# Recognition of methionine sulfoxide reductase MsrA by a minibinder

The target is peptide methionine sulfoxide reductase MsrA from Methanococcoides burtonii.

Target sequence: MERATFAAGCFWGVEAAFSKVEGVISTKVGYTGGTLKDPTYKDVSTGSTGHAESIDIIFDESVITYGELLEVLWNTHDPTTKDSQGPDHGSQYRSAIFYHDDAQREAALRSREQLERSGKYDSTIKTEIVKASEFSPAEDYHQKYFQKLQFKR

Starting binder: GLAALARFAEFNELLAEIRALVEGVVDEDERHRLRDALYFFEIFGRNTPSDSKRFREVMELALDFREFIEDLIRESREENDRDARGDRLHQ

Structure prediction before any mutation:
């Protein structure tokens, strides 16, 4: 069991993208990368806390590699914009990889460089690669948002 | 192939339907969050081969999302209709 933490804009869709991936054991959406303790969605929405909307993932490394999780990440968002994602502007919507060890840091750097060299985007990849810090879970309303829609039927 | 192109076209038609529905949601905060969710589908669809298992899974999720928004709009209209009929009783 390993842990991965990413930010890629609005975390509802990001969680949906990861939650059905074979080898992903659990997901939790929340806030990380800033300094305010026990932040709420409203606090983070100001854009002034330094927190990013993020997903915390527990995965089975024997089933899916961290590199494969990074490929899923790149499919969830546009990583070429700074402090924004689509219609959302503010540092809380930034693209970021929060690594938990040196192996993850190295894999993230290689994956970003490979994406940069692929020619998929005309602009440079703006994704931050930084050491993971405290992860603050978001309110229950935000957890598994799309999964909950499927169960309402 | 042609089948993959047809699936991608179907997905884009679905997203256009969802976009129209989202813009009909009255609550501004809810509409904003639904726009964010729609943007995810647009990006994921562009980045995922339309003949893949993952694309089919995302298509199903988008269909559930459309139905959810349809229900939101219907429930909002029904609530407004009930309020209008019973407005003087709830003063």
């Amino acid at each position: 069991m390993e842990r991965a933490t990413f930010a890629a804009g609005c975390f509802w869709g990001v969680e949906a993208a990861f939650s059905k991936v074979e080898g992903v054991i659990s997901t939790k959406v929340g806030y990380t990368g800033g300094t305010l303790k026990d932040p709420t969605y409203k606090d983070v929405s100001t854009g002034s806390t330094g927190h990013a909307e993020s997903i915390d993932i527990i995965f089975d490394e024997s089933v899916i590699t961290y590199g494969e999780l990074l490929e899923v990440l790149w499919n969830t968002h546009d990583p070429t914009t700074k402090d924004s994602q689509g219609p959302d502007h503010g540092s809380q919507y930034r693209s970021a990889i929060f690594y938990h060890d040196d192996a993850q840091r190295e894999a993230a750097l290689r994956s970003r460089e490979q994406l940069e060299r692929s020619g998929k985007y005309d602009s440079t990849i703006k994704t931050e690669i930084v050491k993971a810090s405290e992860f603050s879970p978001a309110e229950d309303y935000h957890q598994k948002y799309f999964q909950k829609l499927q169960f309402k039927r | 192939g042609l089948a993959a192109l047809a699936r991608f076209a179907e997905f884009n038609e679905l997203l256009a339907e969802i976009r129209a529905l989202v813009e009909g949601v009255v609550d501004e905060d809810e509409r904003h969050r639904l726009r964010d969710a729609l943007y995810f589908f647009e990006i994921f669809g562009r980045n995922t081969p339309s003949d893949s298992k993952r694309f089919r899974e995302v298509m199903e999720l988008a269909l559930d999302f459309r139905e959810f928004i349809e229900d939101l709009i219907r429930e909002s209209r029904e609530e407004n209709d009930r309020d209008a009929r019973g407005d003087r009783l709830h003063q």

All structures and effects described here are predictions from a structural model, and none has been verified by measurement.

## Beside target Asn75 and Lys120

The first step replaces Asn47, in the binder's second helix, with Gln, and predicted affinity falls. Asn47 rests against target Asn75 and hydrogen bonds to both its backbone and target Lys120. Gln carries the same amide one carbon farther out, perhaps too far, although no reliable pose is available to show this.

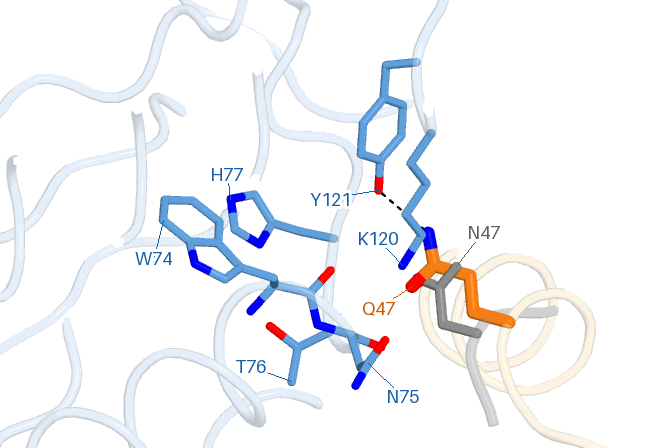
Asn47 to Gln near target Asn75 and Lys120, with the old side chain gray, the new one orange and target residues blue. In every panel, a dashed line is a polar contact in that particular model; the description keeps to bonds found in a majority of the models.

Changing Asn47 to Tyr, the model suggests, hinders recognition. The pose is again uncertain, but a bulky ring is unlikely to reproduce the hydrogen bonds of a short amide.

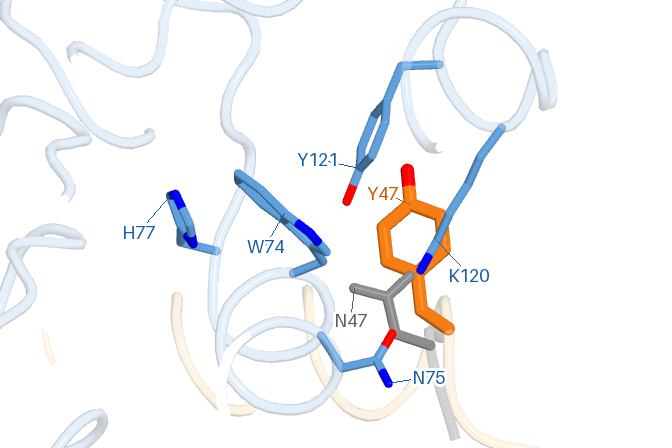
Asn47 to Tyr, with target Asn75, Lys120 and Tyr121.

With Asn47 to Leu, the binder is expected to underperform the parent sequence, the best design so far. Leu resembles Asn in shape but cannot hydrogen bond through its side chain. Its placement is also unreliable, yet the three results together suggest a need for both short reach and polarity. Asn47 stays.

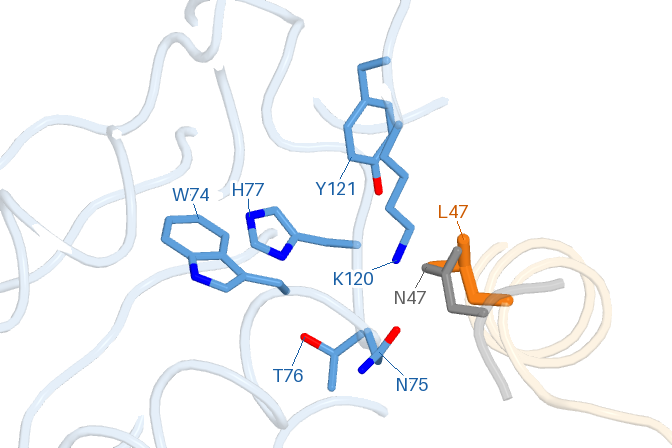
Asn47 to Leu, with target Asn75, Thr76 and Lys120.

## Along target Leu149 and Ala17

With Phe68 to His, in the third helix, the binder is predicted to hold the target far more avidly. Phe lies against target Leu149. His keeps that contact and adds a hydrogen bond to target Tyr145, probably because it combines a flat ring with polar nitrogens. Elsewhere, binder Phe44 gains contact with target Thr76, while binder Tyr39 loses a hydrogen bond to target Gln85. His68 enters the parent sequence.

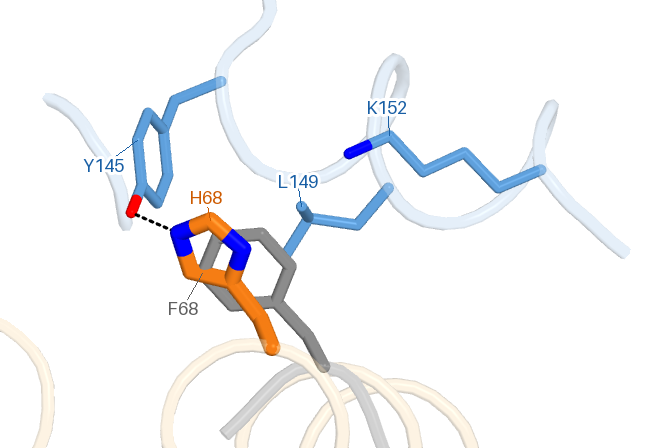
Phe68 to His, with target Tyr145 and Leu149.

For His68 to Ile, predicted affinity is severely compromised. Ile still touches target Leu149 but cannot bond to Tyr145, and a new hydrogen bond from binder Asp64 to target Gln150 does not make up the difference. Both nonpolar residues tried here trail His, which points to the Tyr145 bond as its advantage. His68 is retained.

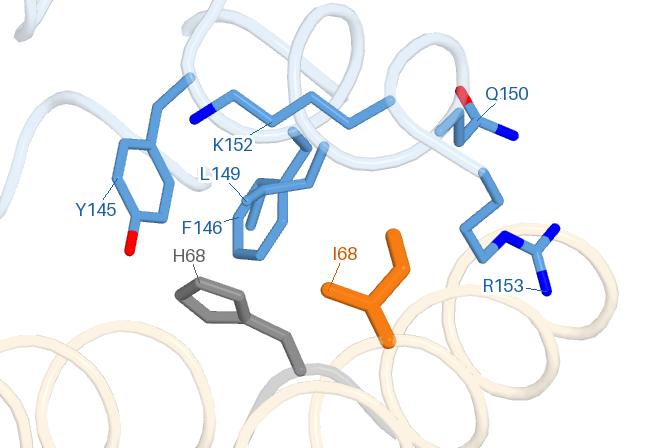
His68 to Ile, with target Tyr145, Leu149 and Gln150.

The model suggests that Phe44 to Tyr, in the second helix, enhances recognition. Both rings lie against target Ala17, Asn75 and Thr76, so the contacts do not explain the gain, though a hydroxyl may suit these partly polar surroundings. Tyr44 is carried forward.

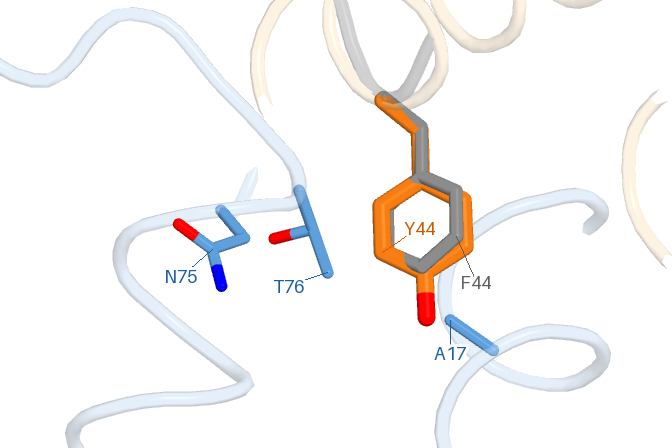
Phe44 to Tyr, with target Ala17, Asn75 and Thr76.

## Around target Cys10, Trp12 and Arg153

A binder carrying Asp36 to Tyr is expected to track the parent sequence closely. Asp36, in the second helix, touches target Cys10 and sits near the like charge of target Asp88. Tyr removes that repulsion, hydrogen bonds to the backbone of target Gly9 and Cys10, and reaches target Glu53 and Tyr93. Binder Glu67 meanwhile loses its salt bridge to target Arg153. The added contacts bring no net benefit, and Asp36 remains for now.

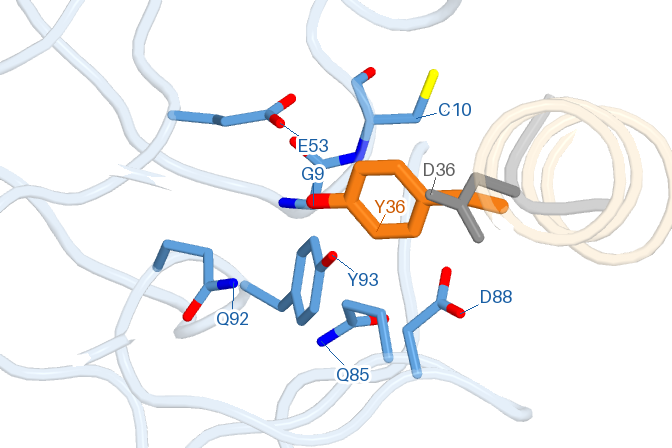
Asp36 to Tyr, with target Gly9, Cys10, Glu53, Asp88 and Tyr93.

With Arg33 to Leu and Glu67 to Thr, in the second and third helices respectively, the modelled binder is less avid. Leu preserves Arg's packing against target Trp12 and Tyr41 but gives up a hydrogen bond to Tyr41 and a salt bridge to target Glu53. Thr only grazes target Arg153, the salt-bridge partner of Glu67. Either loss could matter, and neither replacement is kept.

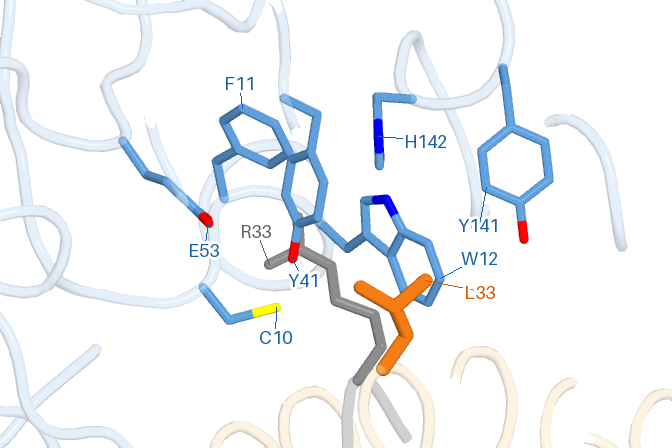
Arg33 to Leu, with target Trp12, Tyr41 and Glu53.

For Ala37 to Ser together with Phe40 to Tyr, both in the second helix, predicted affinity drops sharply. Position 37 shifts its contact from target Trp12 to Phe146. The ring at 40 stays against target Gly13 and Ala17 but loses Thr76. Each replacement adds a hydroxyl that finds no hydrogen bond with the target, a plausible cost in a close-fitting site, although their effects cannot be separated. The pair is dropped.

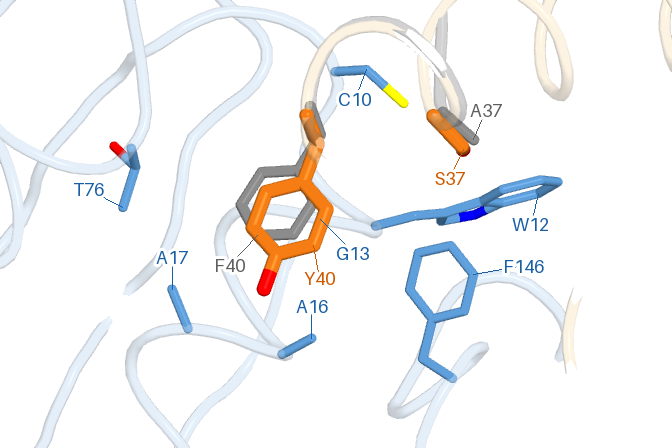
Phe40 to Tyr and Ala37 to Ser, with target Trp12, Gly13, Ala17, Thr76 and Phe146.

Glu67 to Asn, according to the model, has little effect on recognition. The salt bridge to target Arg153 disappears, and Asn finds no lasting partner. That ion pair thus seems dispensable, which makes Arg33 to Leu the likelier cause of the earlier paired loss. The parent sequence is unchanged.

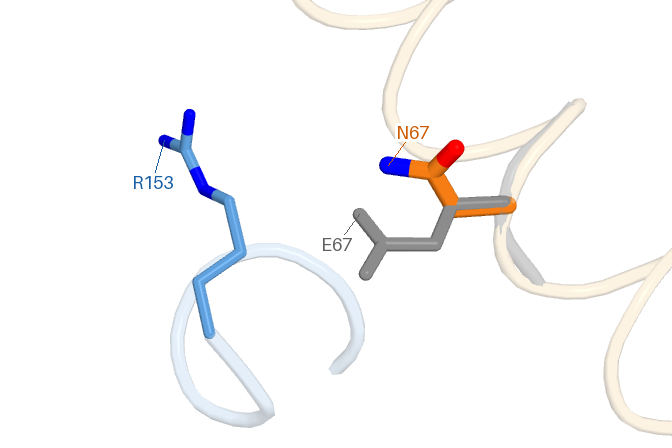
Glu67 to Asn, with target Arg153.

When Asp36 to Ala, Phe41 to Ser and Leu61 to Met are combined, the binder is expected to outbind the parent sequence. Ala fits against target Cys10 and Pro87 without placing a negative charge beside Asp88. Ser41, also in the second helix, gives up Phe's contact with target Phe146. In the third helix, flexible Met settles onto target Ala16 and Ala17, whereas Leu only brushes Ala16, Phe146 and Gln150. Binder Glu30 also gains contact with target Trp12 and a hydrogen bond to Tyr145. No single replacement can be credited, and all three are adopted.

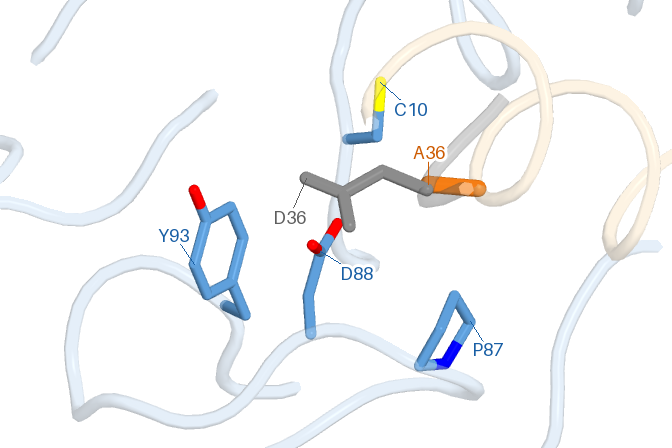
Asp36 to Ala, with target Cys10, Pro87 and Asp88.

## The Lys20 flank and the edges of the site

With Arg54 to Lys, Glu57 to Ala and Asp64 to Ser, all in the third helix, predicted binding is far less avid. Position 54 loses only faint contacts. Glu57 lies against target Lys20 and hydrogen bonds to the backbone of target Glu22, while Ala scarcely reaches Lys20. Ser64 forfeits Asp's salt bridge to the same lysine. The binder shifts, and its Glu30 leaves target Trp12 and Tyr145. Removing two acids from around one positive charge is a likely cause, and the set is discarded.

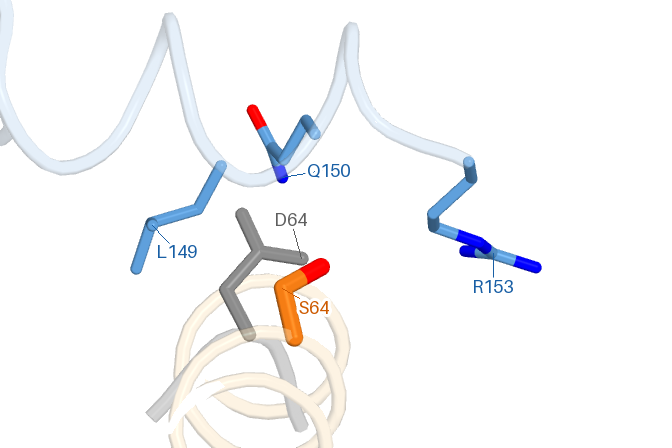
Asp64 to Ser, with target Leu149, Gln150 and Arg153 and the old binder laid onto the new pose.

For Arg33 to Ser with Asn47 to Arg, predicted affinity is greatly reduced. Ser still touches target Trp12 and bonds to Tyr41, but the Glu53 salt bridge is gone. Arg47 forms new hydrogen bonds to target Tyr121 and the backbone of Trp74 and His77, yet brings a positive charge close to Lys120, formerly a bonding partner. The pose shifts and binder Glu30 again disengages. Both replacements may contribute, and neither is retained.

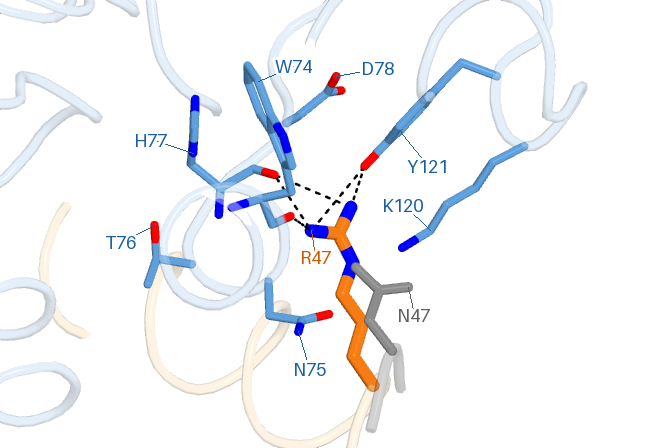
Asn47 to Arg, with target Trp74, Asn75, His77, Lys120 and Tyr121.

The model suggests that Glu57 to Asp, together with His90 to Leu, improves recognition. The shorter acid stays against target Lys20 but loses the bond to the Glu22 backbone. Position 90, at the end of the third helix, makes no lasting target contact with either side chain. The contacts leave the gain unexplained, and both replacements join the parent sequence.

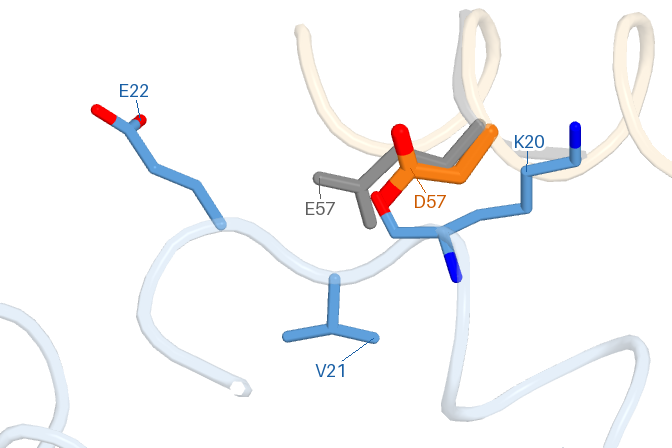
Glu57 to Asp, with target Lys20, Val21 and Glu22.

With Arg35 to Lys in the second helix, the binder is expected to match the parent sequence. Both side chains are positive and only skim target Pro87. Binder Leu34 and Ala37 pick up contacts with target Tyr145 and Trp12, respectively, to no clear effect. Arg35 stays.

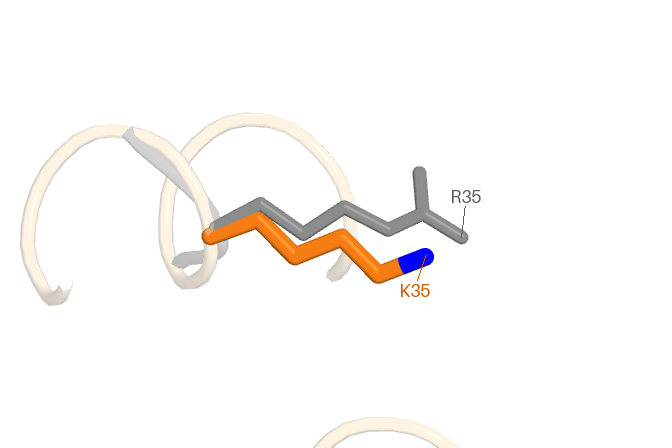
Arg35 to Lys, with no target residue near enough to be drawn.

Given Leu34 to Arg and Ala37 to Val, the modelled binder holds the target less avidly. Leu34, in the second helix, lies against target Trp12 and Phe146; Arg keeps Trp12 but trades Phe146 for a hydrogen bond to Tyr145. Val37 touches Trp12 as well as Ala's partner, Phe146. Binder Glu30, however, loses Trp12 and its hydrogen bonds to target Tyr141 and Tyr145. The larger side chains may crowd it out, and the pair is set aside.

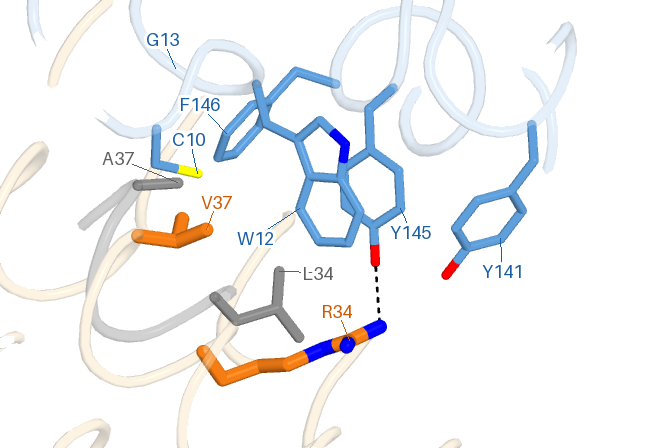
Ala37 to Val and Leu34 to Arg, with target Trp12, Tyr141, Tyr145 and Phe146.

For Leu89 to Arg, predicted affinity is essentially unaltered. Neither side chain engages the target from this end of the third helix, which probably explains the tolerance. Leu89 is kept.

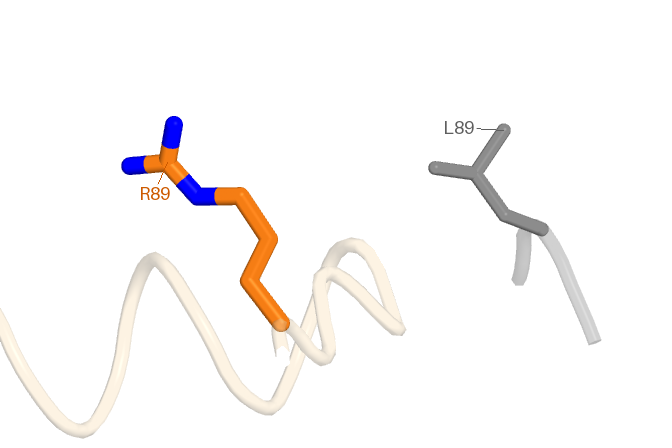
Leu89 to Arg, with the old binder laid onto the new pose and no target residue near enough to be drawn.

The model suggests that Asp57 to Gln strongly hinders recognition. Gln still lies against target Lys20 but is neutral. Binder Glu30 loses target Trp12 and Tyr145, and binder His32 loses target Pro87, despite some new contacts elsewhere. Designs with Glu or Asp at 57 fare better than those with Ala or Gln, so attraction to Lys20 may help hold the binder in register. Asp57 remains.

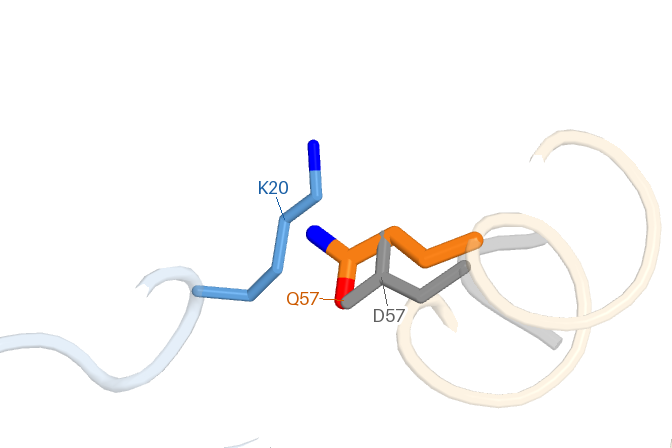
Asp57 to Gln, with target Lys20 and the old binder laid onto the new pose.

## The whole interface

The best design carries Asp36 to Ala, Phe41 to Ser, Phe44 to Tyr, Glu57 to Asp, Leu61 to Met, Phe68 to His and His90 to Leu. It is predicted to bind far better than the starting binder, with a confidently modelled interface.

Final binder: GLAALARFAEFNELLAEIRALVEGVVDEDERHRLRAALYFSEIYGRNTPSDSKRFRDVMEMALDFREHIEDLIRESREENDRDARGDRLLQ

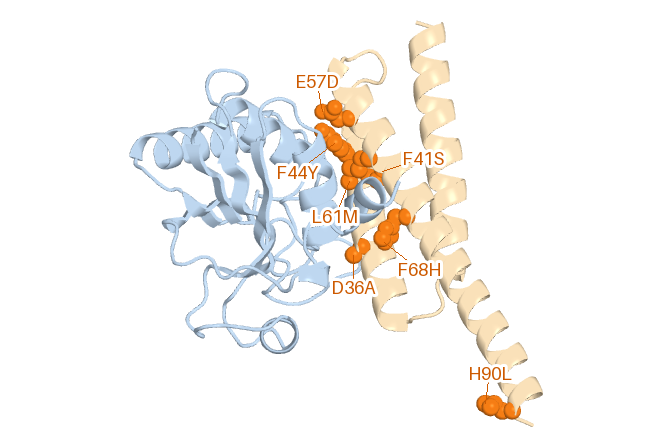
The final complex, with the target pale blue, the binder pale orange and side chains that differ from the start as orange spheres.

On the binder's second helix, the predictions favor a short amide at 47 for target Asn75 and Lys120, Tyr at 44 against target Ala17 and Thr76, and Arg at 33 for target Tyr41 and Glu53. Phe40 lies across the target's Ala8 to Val14 segment, and nonpolar Leu34 and Ala37 meet target Phe146. Glu30 bonds to target Tyr141 and Tyr145, and its disengagement repeatedly accompanies weaker predicted binding.

On the third helix, they favor His68, a polar ring that bonds to target Tyr145, and acids at 57 and 64 around target Lys20. Met61, Ala36 and Ser41 are supported only as a group, while binder positions 35, 67 and 89 tolerate the replacements tried.

The predictions disfavor longer or nonpolar side chains at 47, a nonpolar residue at 68 and a neutral one at 57. On evidence from combined replacements, they also argue against removing the charge at 33, adding hydroxyls at 37 and 40, and enlarging 34 and 37.